Client: My target is a thioesterase from Deinococcus: MSETSAPPAAPDRTRMPDLNWSDAHRAQLQMRYSDIDTNHHVNNGRYGEYLENARIQLMHDVGLWGEGERAVLARMEMDYVQEIRWGQALVVESLIEKIGRSSWTVMARILADGMPCAFARTVIVRVNAEHRPEPIPDGVREALRPLMVRG

The starting design is a 90-residue minibinder: GIEEYRREVGGEELEIIEEGNTTTVYVEVNNRRYRIVIFKQPLEGRDQIVAFVYDDDDDDDDDDPALLYIFDPDYSLEEVLETVIRNLLQ

Backbone model:
């Protein structure tokens, strides 16, 4: 009898937290009062916005943002770990899992007062004005290299 | 949950998998296998439907799409697929 793996356990959180975040790109974000639900926690829909804002900062820093630059989100996976409360300092840390021909994959976490609150894996595609995938420029690949996950 | 079914569009049999906001479609056109991933996202200040077309017969990274299509958010899944399939047949 072929044995299936053990019964479903809690998600394997050790895979995502095990990354070495010491060289990550860091984006400090400002919480708005409108982000907060009636229980004084950040609405889950806002986590994606925080990740997007951080991604835009990263894209700007590496030359993928500005006039003529277009990107489309191809995939996003998010694991909610902990609630974010009003008044906590928000930082998004981002690393690059891989760089394809026209795509790149970001591994990010949201920190509230230094505590991980969410992890996300996002695939982004660079496109031209006709929305065709366009190769990532060599200069951008060089700028992304220090952010690559080690391994 | 996950909904999986088949449908014919443009004379081609499609395998369709719907999960949440994402629809994944497998199709063979002119003896090439394609994976089409469709979901709605904010783009350029408005919601739009984006269809990513991956050529599964290519050795490229499975995250690098061959083509991409953008539609107004009021397009139906059938309208999106008819457009994509028609373009692949050309």
């Amino acid at each position: 009898m072929s044995e299936t793996s053990a019964p479903p356990a809690a998600p394997d959180r050790t895979r995502m937290p095990d990354l070495n975040w010491s060289d990550a790109h860091r984006a400090q974000l400002q919480m708005r009062y409108s982000d907060i639900d009636t229980n004084h926690h950040v609405n889950n829909g806002r986590y994606g916005e925080y990740l997007e804002n951080a991604r835009i900062q990263l894209m700007h820093d590496v030359g993928l943002w500005g006039e003529g630059e277009r990107a489309v989100l191809a995939r996003m996976e998010m694991d909610y770990v902990q609630e974010i409360r009003w008044g906590q300092a928000l930082v998004v840390e981002s690393l690059i899992e891989k760089i394809g021909r026209s795509s790149w994959t970001v591994m990010a976490r949201i920190l509230a007062d230094g505590m991980p609150c969410a992890f996300a894996r996002t695939v982004i595609v660079r496109v031209n004005a006709e929305h065709r995938p366009e190769p990532i420029p060599d200069g951008v690949r060089e700028a992304l290299r220090p952010l690559m996950v080690r391994g | 949950g996950i909904e999986e079914y088949r449908r014919e569009v443009g004379g081609e049999e499609l395998e369709i998998i719907e999960e949440g906001n994402t629809t994944t479609v497998y199709v063979e056109v002119n003896n090439r296998r394609y994976r089409i991933v469709i979901f709605k996202q904010p783009l350029e200040g408005r919601d739009q439907i984006v269809a990513f077309v991956y050529d599964d017969d290519d050795d490229d990274d499975d995250d690098d799409p061959a083509l991409l299509y953008i539609f107004d958010p009021d397009y139906s899944l059938e309208e999106v697929l008819e457009t994509v399939i028609r373009n692949l047949l050309q």

Where do they meet?

Consultant: The binder's strands lie against target Val72, Leu73 and Ala74, while its acidic loop, Asp61 to Asp64, reaches the target stretch from Lys98 to Ser103. All structures and binding effects here come from computer prediction, not laboratory measurement.

Client: With tryptophan in place of binder Gln41 and tyrosine in place of Glu44, does the variant still hold onto the target as well?

Consultant: No, it is predicted to hold on far less well. Gln41 hydrogen-bonds to the backbone of target Leu73, and Glu44 forms a salt bridge with target Arg70. The variant has no reliable placement, possibly because bulky rings cannot reproduce those polar links. The starting design remains the reference, meaning the best so far, on which each variant is built.

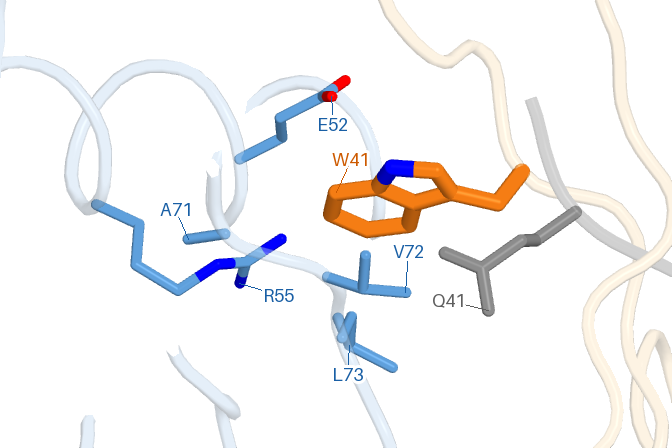
Tryptophan in place of Gln41 near target Val72 and Leu73, with the old side chain gray, the new one orange and target residues blue. Here and below, any dashes link polar atoms that lie close in one sampled model; the text goes by what most predictions agree on, which may be fewer bonds.

Client: Do phenylalanine in place of Asp63 and glutamine in place of Leu67 undermine what the reference does well?

Consultant: No, the variant is predicted to keep pace, though it is not adopted. Asp63's salt bridges to target Lys98 and Arg121 disappear, but the ring rests against target Lys98, Gly100, Ser103, Trp104 and Val123, so packing may compensate. Gln67, like the leucine, only grazes the target.

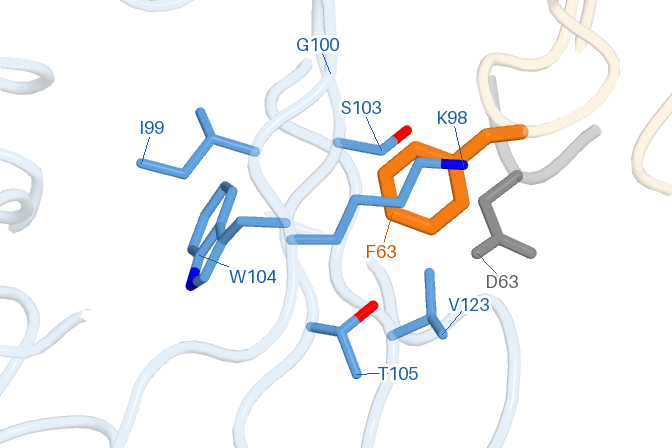
Phenylalanine in place of Asp63, with target Lys98, Ser103, Trp104 and Val123.

Client: Does alanine in place of Leu68 weaken or strengthen the association?

Consultant: It weakens it in the prediction. Leu68, on the binder's sixth strand, lies against target Val72 and His131, whereas alanine meets only target Pro133. The longer hydrophobic side chain probably fills that space better, and it stays.

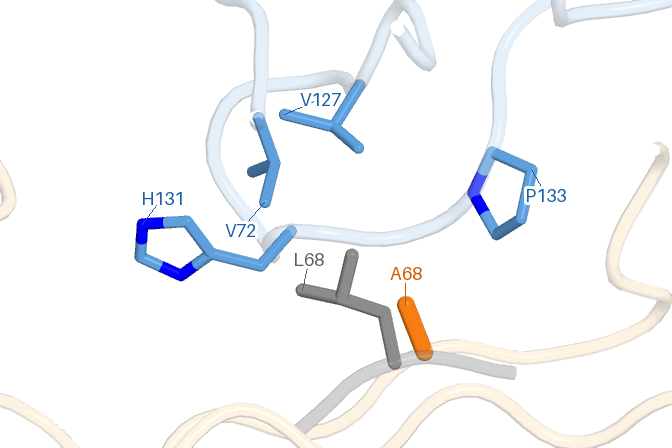
Alanine in place of Leu68, with target Val72, His131 and Pro133.

Client: Is a variant with tyrosine in place of Glu15 and alanine in place of Leu67 expected to keep, gain or lose binding?

Consultant: It is expected to gain binding, and both swaps enter the reference. The contacts don't explain why: position 15, on the second strand, has no lasting target contact either way, and position 67 still only brushes target Pro133. Neither swap can take the credit alone.

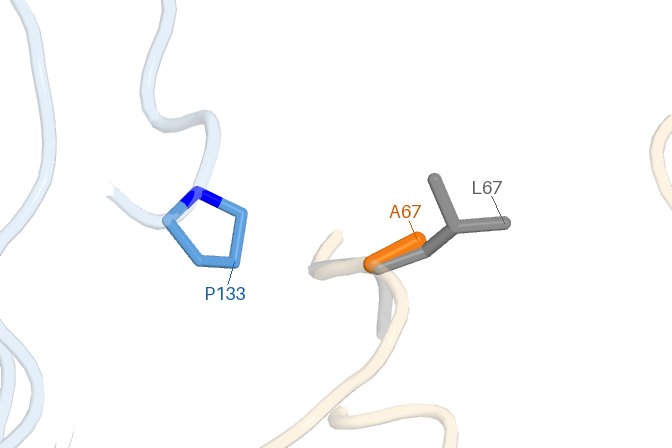
Alanine in place of Leu67 near target Pro133, with the old binder laid onto the new pose.

Client: With proline in place of Asp63 and glutamate in place of Asp64, does the binder hold on as well as before?

Consultant: No, its predicted hold is far poorer, with no dependable bound arrangement. In the reference, Asp64 hydrogen-bonds to the backbone of target Arg101, Ser102 and Ser103. Glutamate may be too long for that fit, while proline removes Asp63's salt bridges and constrains the loop. Either could be responsible.

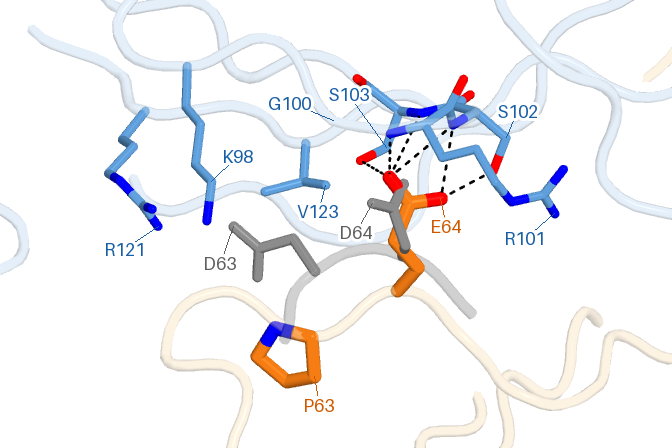
Proline in place of Asp63 and glutamate in place of Asp64, with target Lys98, Arg101, Ser102 and Ser103.

Client: Does methionine in place of Tyr15 undermine the reference?

Consultant: No, modelled binding keeps pace. Neither side chain steadily touches the target, which suggests that a ring is not essential here. Tyr15 stays.

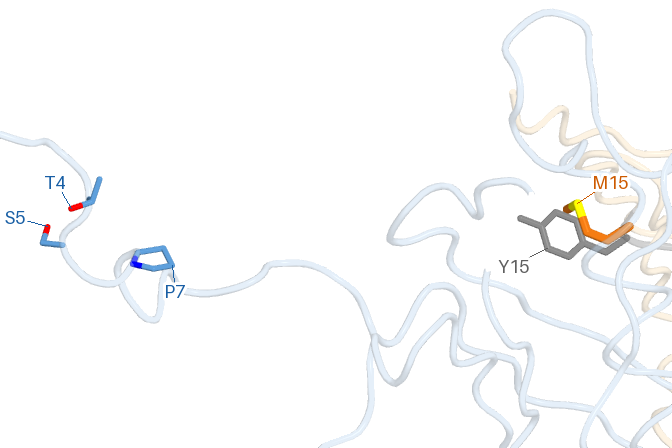
Methionine in place of Tyr15, with target Thr4, Ser5 and Pro7.

Client: Does methionine in place of Phe52 weaken or strengthen the association?

Consultant: It greatly weakens the predicted association. Phe52, on the fifth strand, covers target Val72, Leu73, Ala74 and Val125, and this swap alone leaves the binder without a convincing position. Methionine is also hydrophobic, so the patch seems to need the ring's broad, rigid shape.

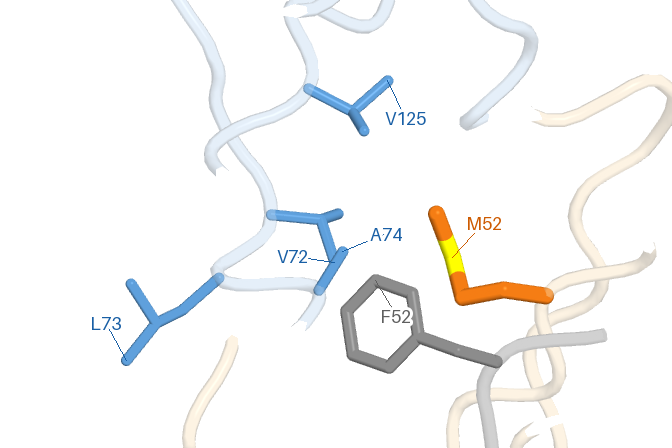
Methionine in place of Phe52, with target Val72, Leu73, Ala74 and Val125.

Client: Should I expect tryptophan in place of Tyr15 and alanine in place of Pro65 to keep, gain or lose binding?

Consultant: Expect a large loss, with no trustworthy bound structure. Pro65 rests on target Val125 and may brace the acidic loop, whereas Tyr15 lacks a steady contact. That makes losing proline the likelier cause, though tryptophan could contribute.

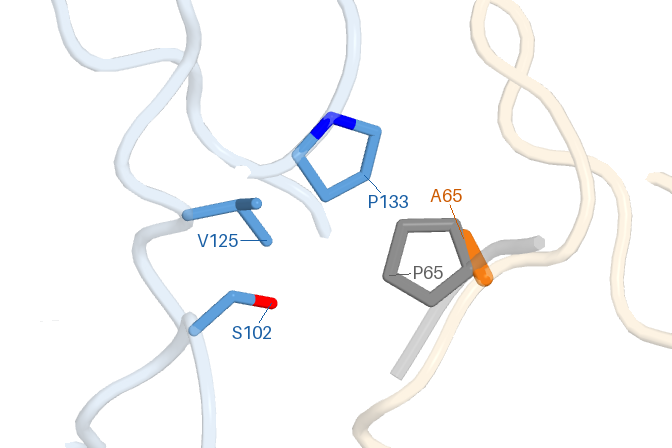
Alanine in place of Pro65, with target Ser102, Val125 and Pro133.

Client: With phenylalanine in place of Leu14 and glutamate in place of Asp61, is the hold as good as before?

Consultant: No, it is computed to be much worse, and the binder's placement becomes uncertain. Asp61 lies against target Lys98 and forms a salt bridge with it, while Leu14 makes no regular target contact. Glutamate keeps the charge, so its length may be the trouble, or phenylalanine may disturb the binder's fold.

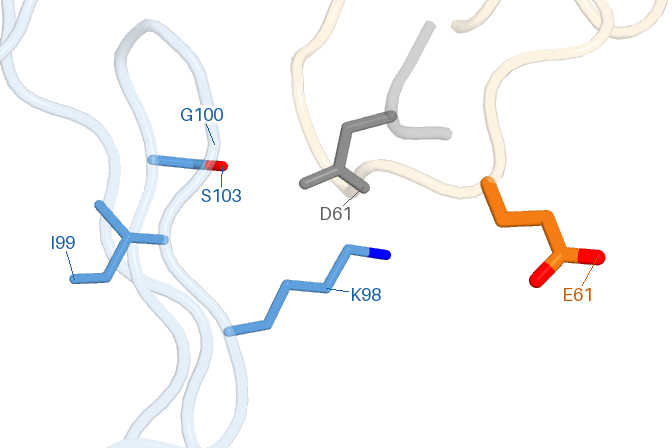
Glutamate in place of Asp61, with target Lys98, Gly100 and Ser103.

Client: Do glutamate in place of Phe39 and lysine in place of Ile70 undermine the reference?

Consultant: Yes, severely, according to the prediction, which finds no credible complex. In the reference, Phe39 sits on target Ala74 and Ile70 on target His131. Both swaps put a charge where a nonpolar side chain packed, and burying charge is costly, but their effects cannot be separated.

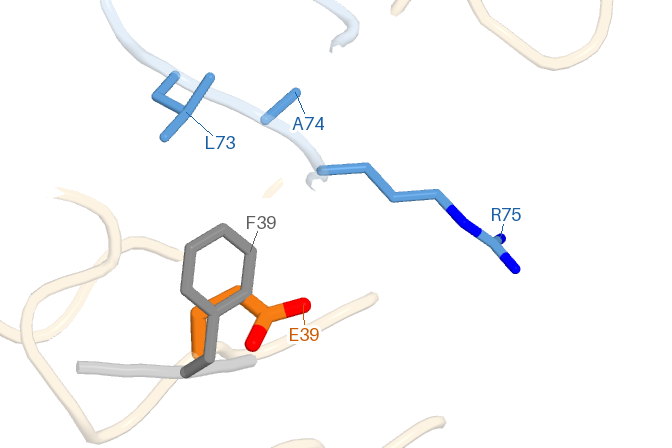
Glutamate in place of Phe39, with target Leu73, Ala74 and Arg75.

Client: Do tryptophan in place of Asp64 and lysine in place of Ala66 weaken or strengthen the association?

Consultant: They weaken the modelled association sharply, leaving no reliable pose. Tryptophan cannot copy the hydrogen bonds that aspartate accepts from target Arg101 to Ser103, and Ala66 has no steady contact to lose. This again points to Asp64, although neither variant changes it alone.

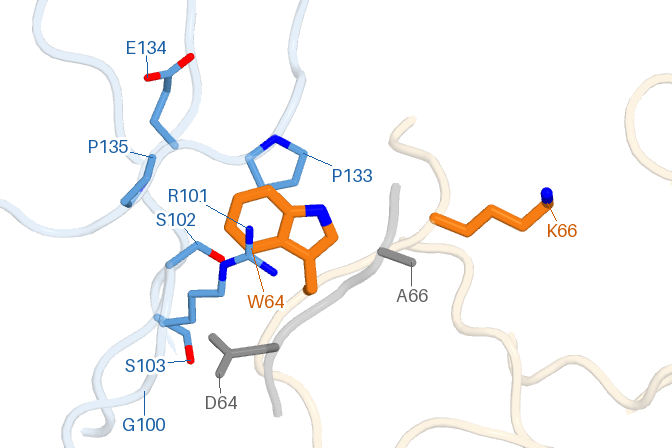
Tryptophan in place of Asp64 and lysine in place of Ala66, with target Arg101, Ser102, Ser103 and Pro133.

Client: Is isoleucine in place of Tyr26 likely to keep, gain or lose binding?

Consultant: It is predicted to keep it, and the reference stands. Neither residue at this third-strand position holds a target contact. Binder Asp62 loses its salt bridge to target Lys98, apparently at little cost.

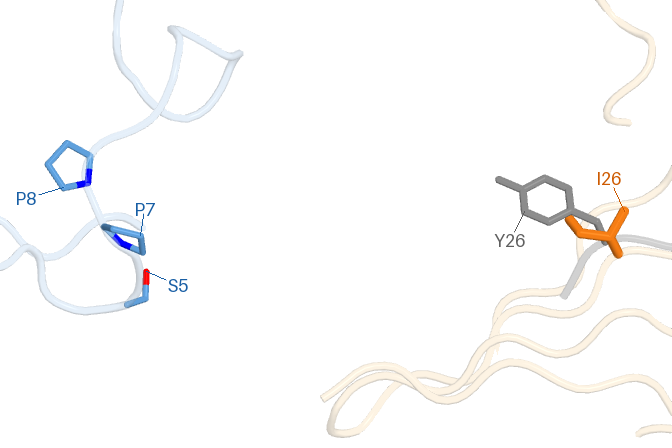
Isoleucine in place of Tyr26, with target Ser5, Pro7 and Pro8.

Client: With glutamate in place of Asp62, does the binder still hold on as well?

Consultant: Yes, and it is predicted to hold even better, so Glu62 joins the reference. Aspartate forms a salt bridge with target Lys98, yet the longer glutamate hardly touches that lysine in this structure. The loop keeps its charge, but the contacts don't account for the gain.

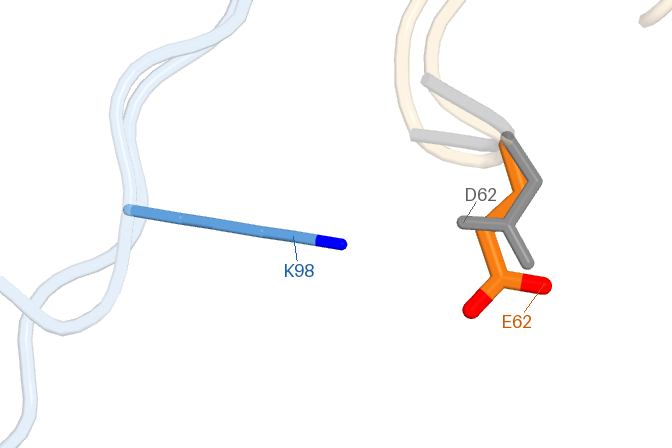
Glutamate in place of Asp62, with target Lys98.

Client: Do asparagine in place of Asp63 and valine in place of Ile70 undermine what the reference does well?

Consultant: No, they are predicted to build on it, and both are carried forward. Asn63 gives up the salt bridges to target Lys98 and Arg121 but stays against target Val123, hydrogen-bonding to target Thr105 and, through its backbone, to target Ser103. Val70 keeps the contact with target His131.

Elsewhere, binder Asp61 gains packing against target Gly100, while binder Phe52 and Leu68 lose touch with target Val125 and His131, respectively. A neutral amide may suit the small polar residues on this target strand, though valine could share the credit.

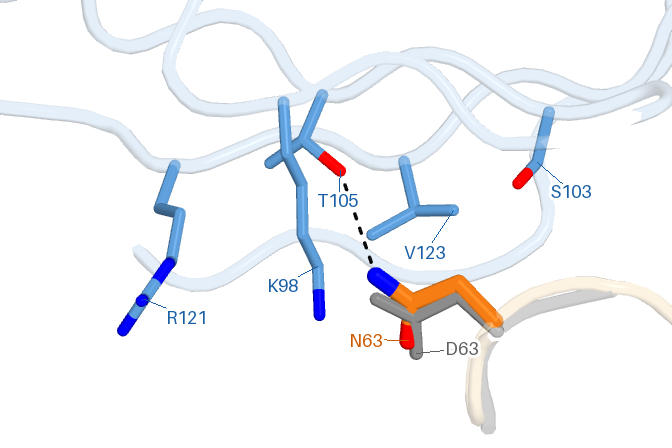
Asparagine in place of Asp63, with target Lys98, Ser103, Thr105, Arg121 and Val123.

Client: Do glutamine in place of Phe39 and arginine in place of Gln48 weaken or strengthen the association?

Consultant: They do neither in the prediction, and are not kept. On the fourth strand, Gln39 trades packing against target Ala74 for a hydrogen bond to its backbone, perhaps an even exchange. Position 48 makes no steady contact either way. Binder Leu43 and Leu68 also pick up contacts with target Val72 and Pro133, respectively.

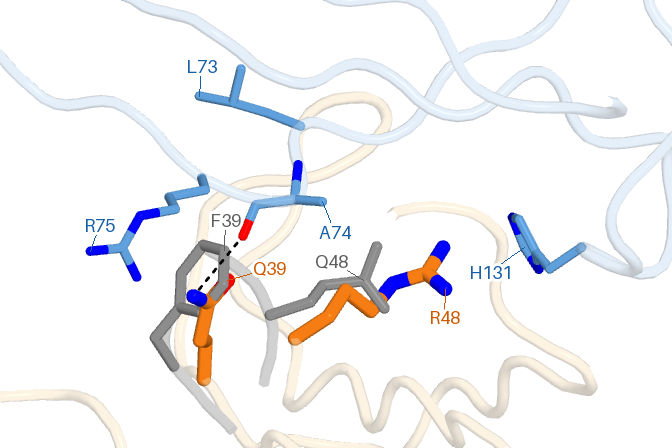
Glutamine in place of Phe39 and arginine in place of Gln48, with target Leu73, Ala74, Arg75 and His131.

Client: Would leucine in place of Arg7 and leucine in place of Asp56 keep, gain or lose binding?

Consultant: They are expected to keep it. Neither position, one in the first strand and one in a loop, engages the target steadily before or after, which probably explains the indifference. The reference is unchanged.

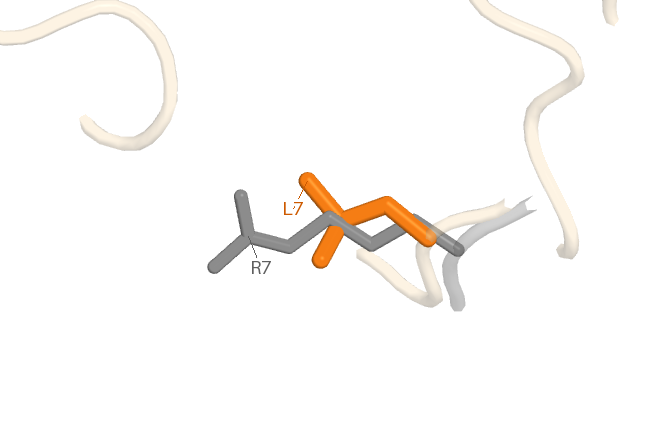
Leucine in place of Arg7, with no target residue near enough to be drawn.

Client: With methionine in place of Glu62, does the variant hold on as well?

Consultant: No, it is predicted to hold on less well. In the current reference, Glu62 does form a salt bridge with target Lys98, whereas methionine finds no stable partner. Binder Asp61 also slips off target Gly100, and binder Pro65 off target Pro133. An acid here seems to help seat the loop, and Glu62 stays.

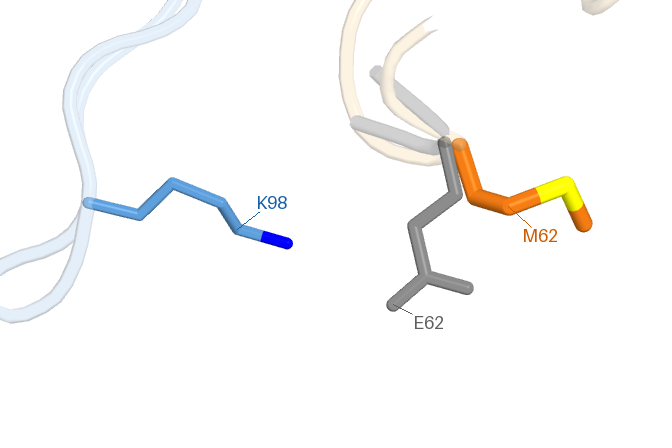
Methionine in place of Glu62, with target Lys98.

Client: Do threonine in place of Val27 and glutamine in place of Phe39 undermine the reference?

Consultant: No, computed binding keeps pace, without displacing the reference. Position 27 has no steady target contact in either form. This time Gln39 only skims target Leu73 and Ala74, while binder Leu68 gains contact with target Pro133. Phe39's packing against Ala74 therefore appears dispensable.

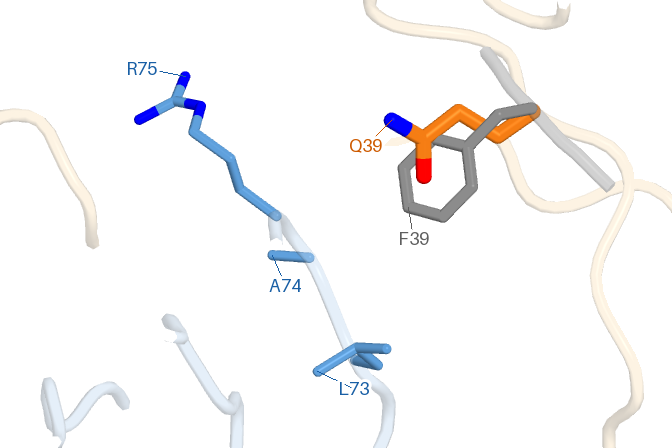
Glutamine in place of Phe39, with target Leu73, Ala74 and Arg75.

Client: Which design comes out best overall?

Consultant: The one carrying Tyr15, Glu62, Asn63, Ala67 and Val70. Its predicted binding is far better than the starting design's, and its interface is modelled with confidence. Its sequence is: GIEEYRREVGGEELYIIEEGNTTTVYVEVNNRRYRIVIFKQPLEGRDQIVAFVYDDDDDDDENDPAALYVFDPDYSLEEVLETVIRNLLQ

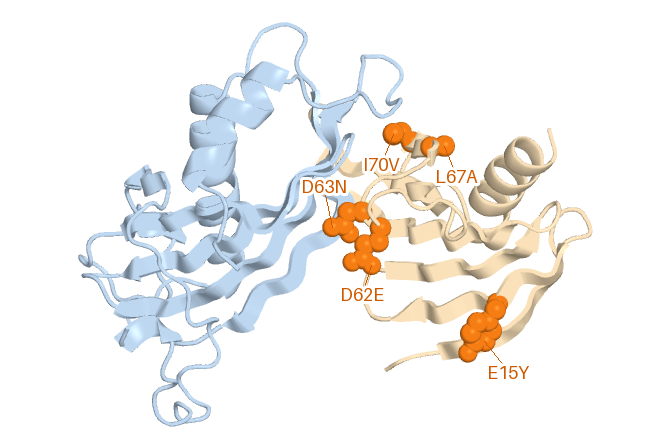
The whole final complex, with the target pale blue, the binder pale orange and side chains that differ from the start as orange spheres.

Client: What does this target want from a binder?

Consultant: The predictions favor hydrophobic cover over target Val72 to Ala74, with an aromatic ring at binder position 52 and leucine's bulk at 68. Beside that patch, the best design sets Val70 against target His131, Gln41 against the backbone of target Leu73, and Glu44 against target Arg70. Binder position 39 accepts phenylalanine or glutamine.

In the binder's loop, they favor acids facing target Lys98, with aspartate at 61 and glutamate at 62. Position 63 needs no charge, and asparagine fits there beside target Thr105. Asp64 supplies a short hydrogen-bond acceptor for the backbone of target Arg101 to Ser103, and Pro65 rests on target Val125 and Pro133.

They argue against methionine at binder positions 52 and 62, and against alanine at 68. With less certainty, because those swaps come in pairs, they also discourage lengthening Asp61, replacing Asp64 or Pro65, putting proline at 63, adding large rings at 41 and 44, or placing charges at 39 and 70.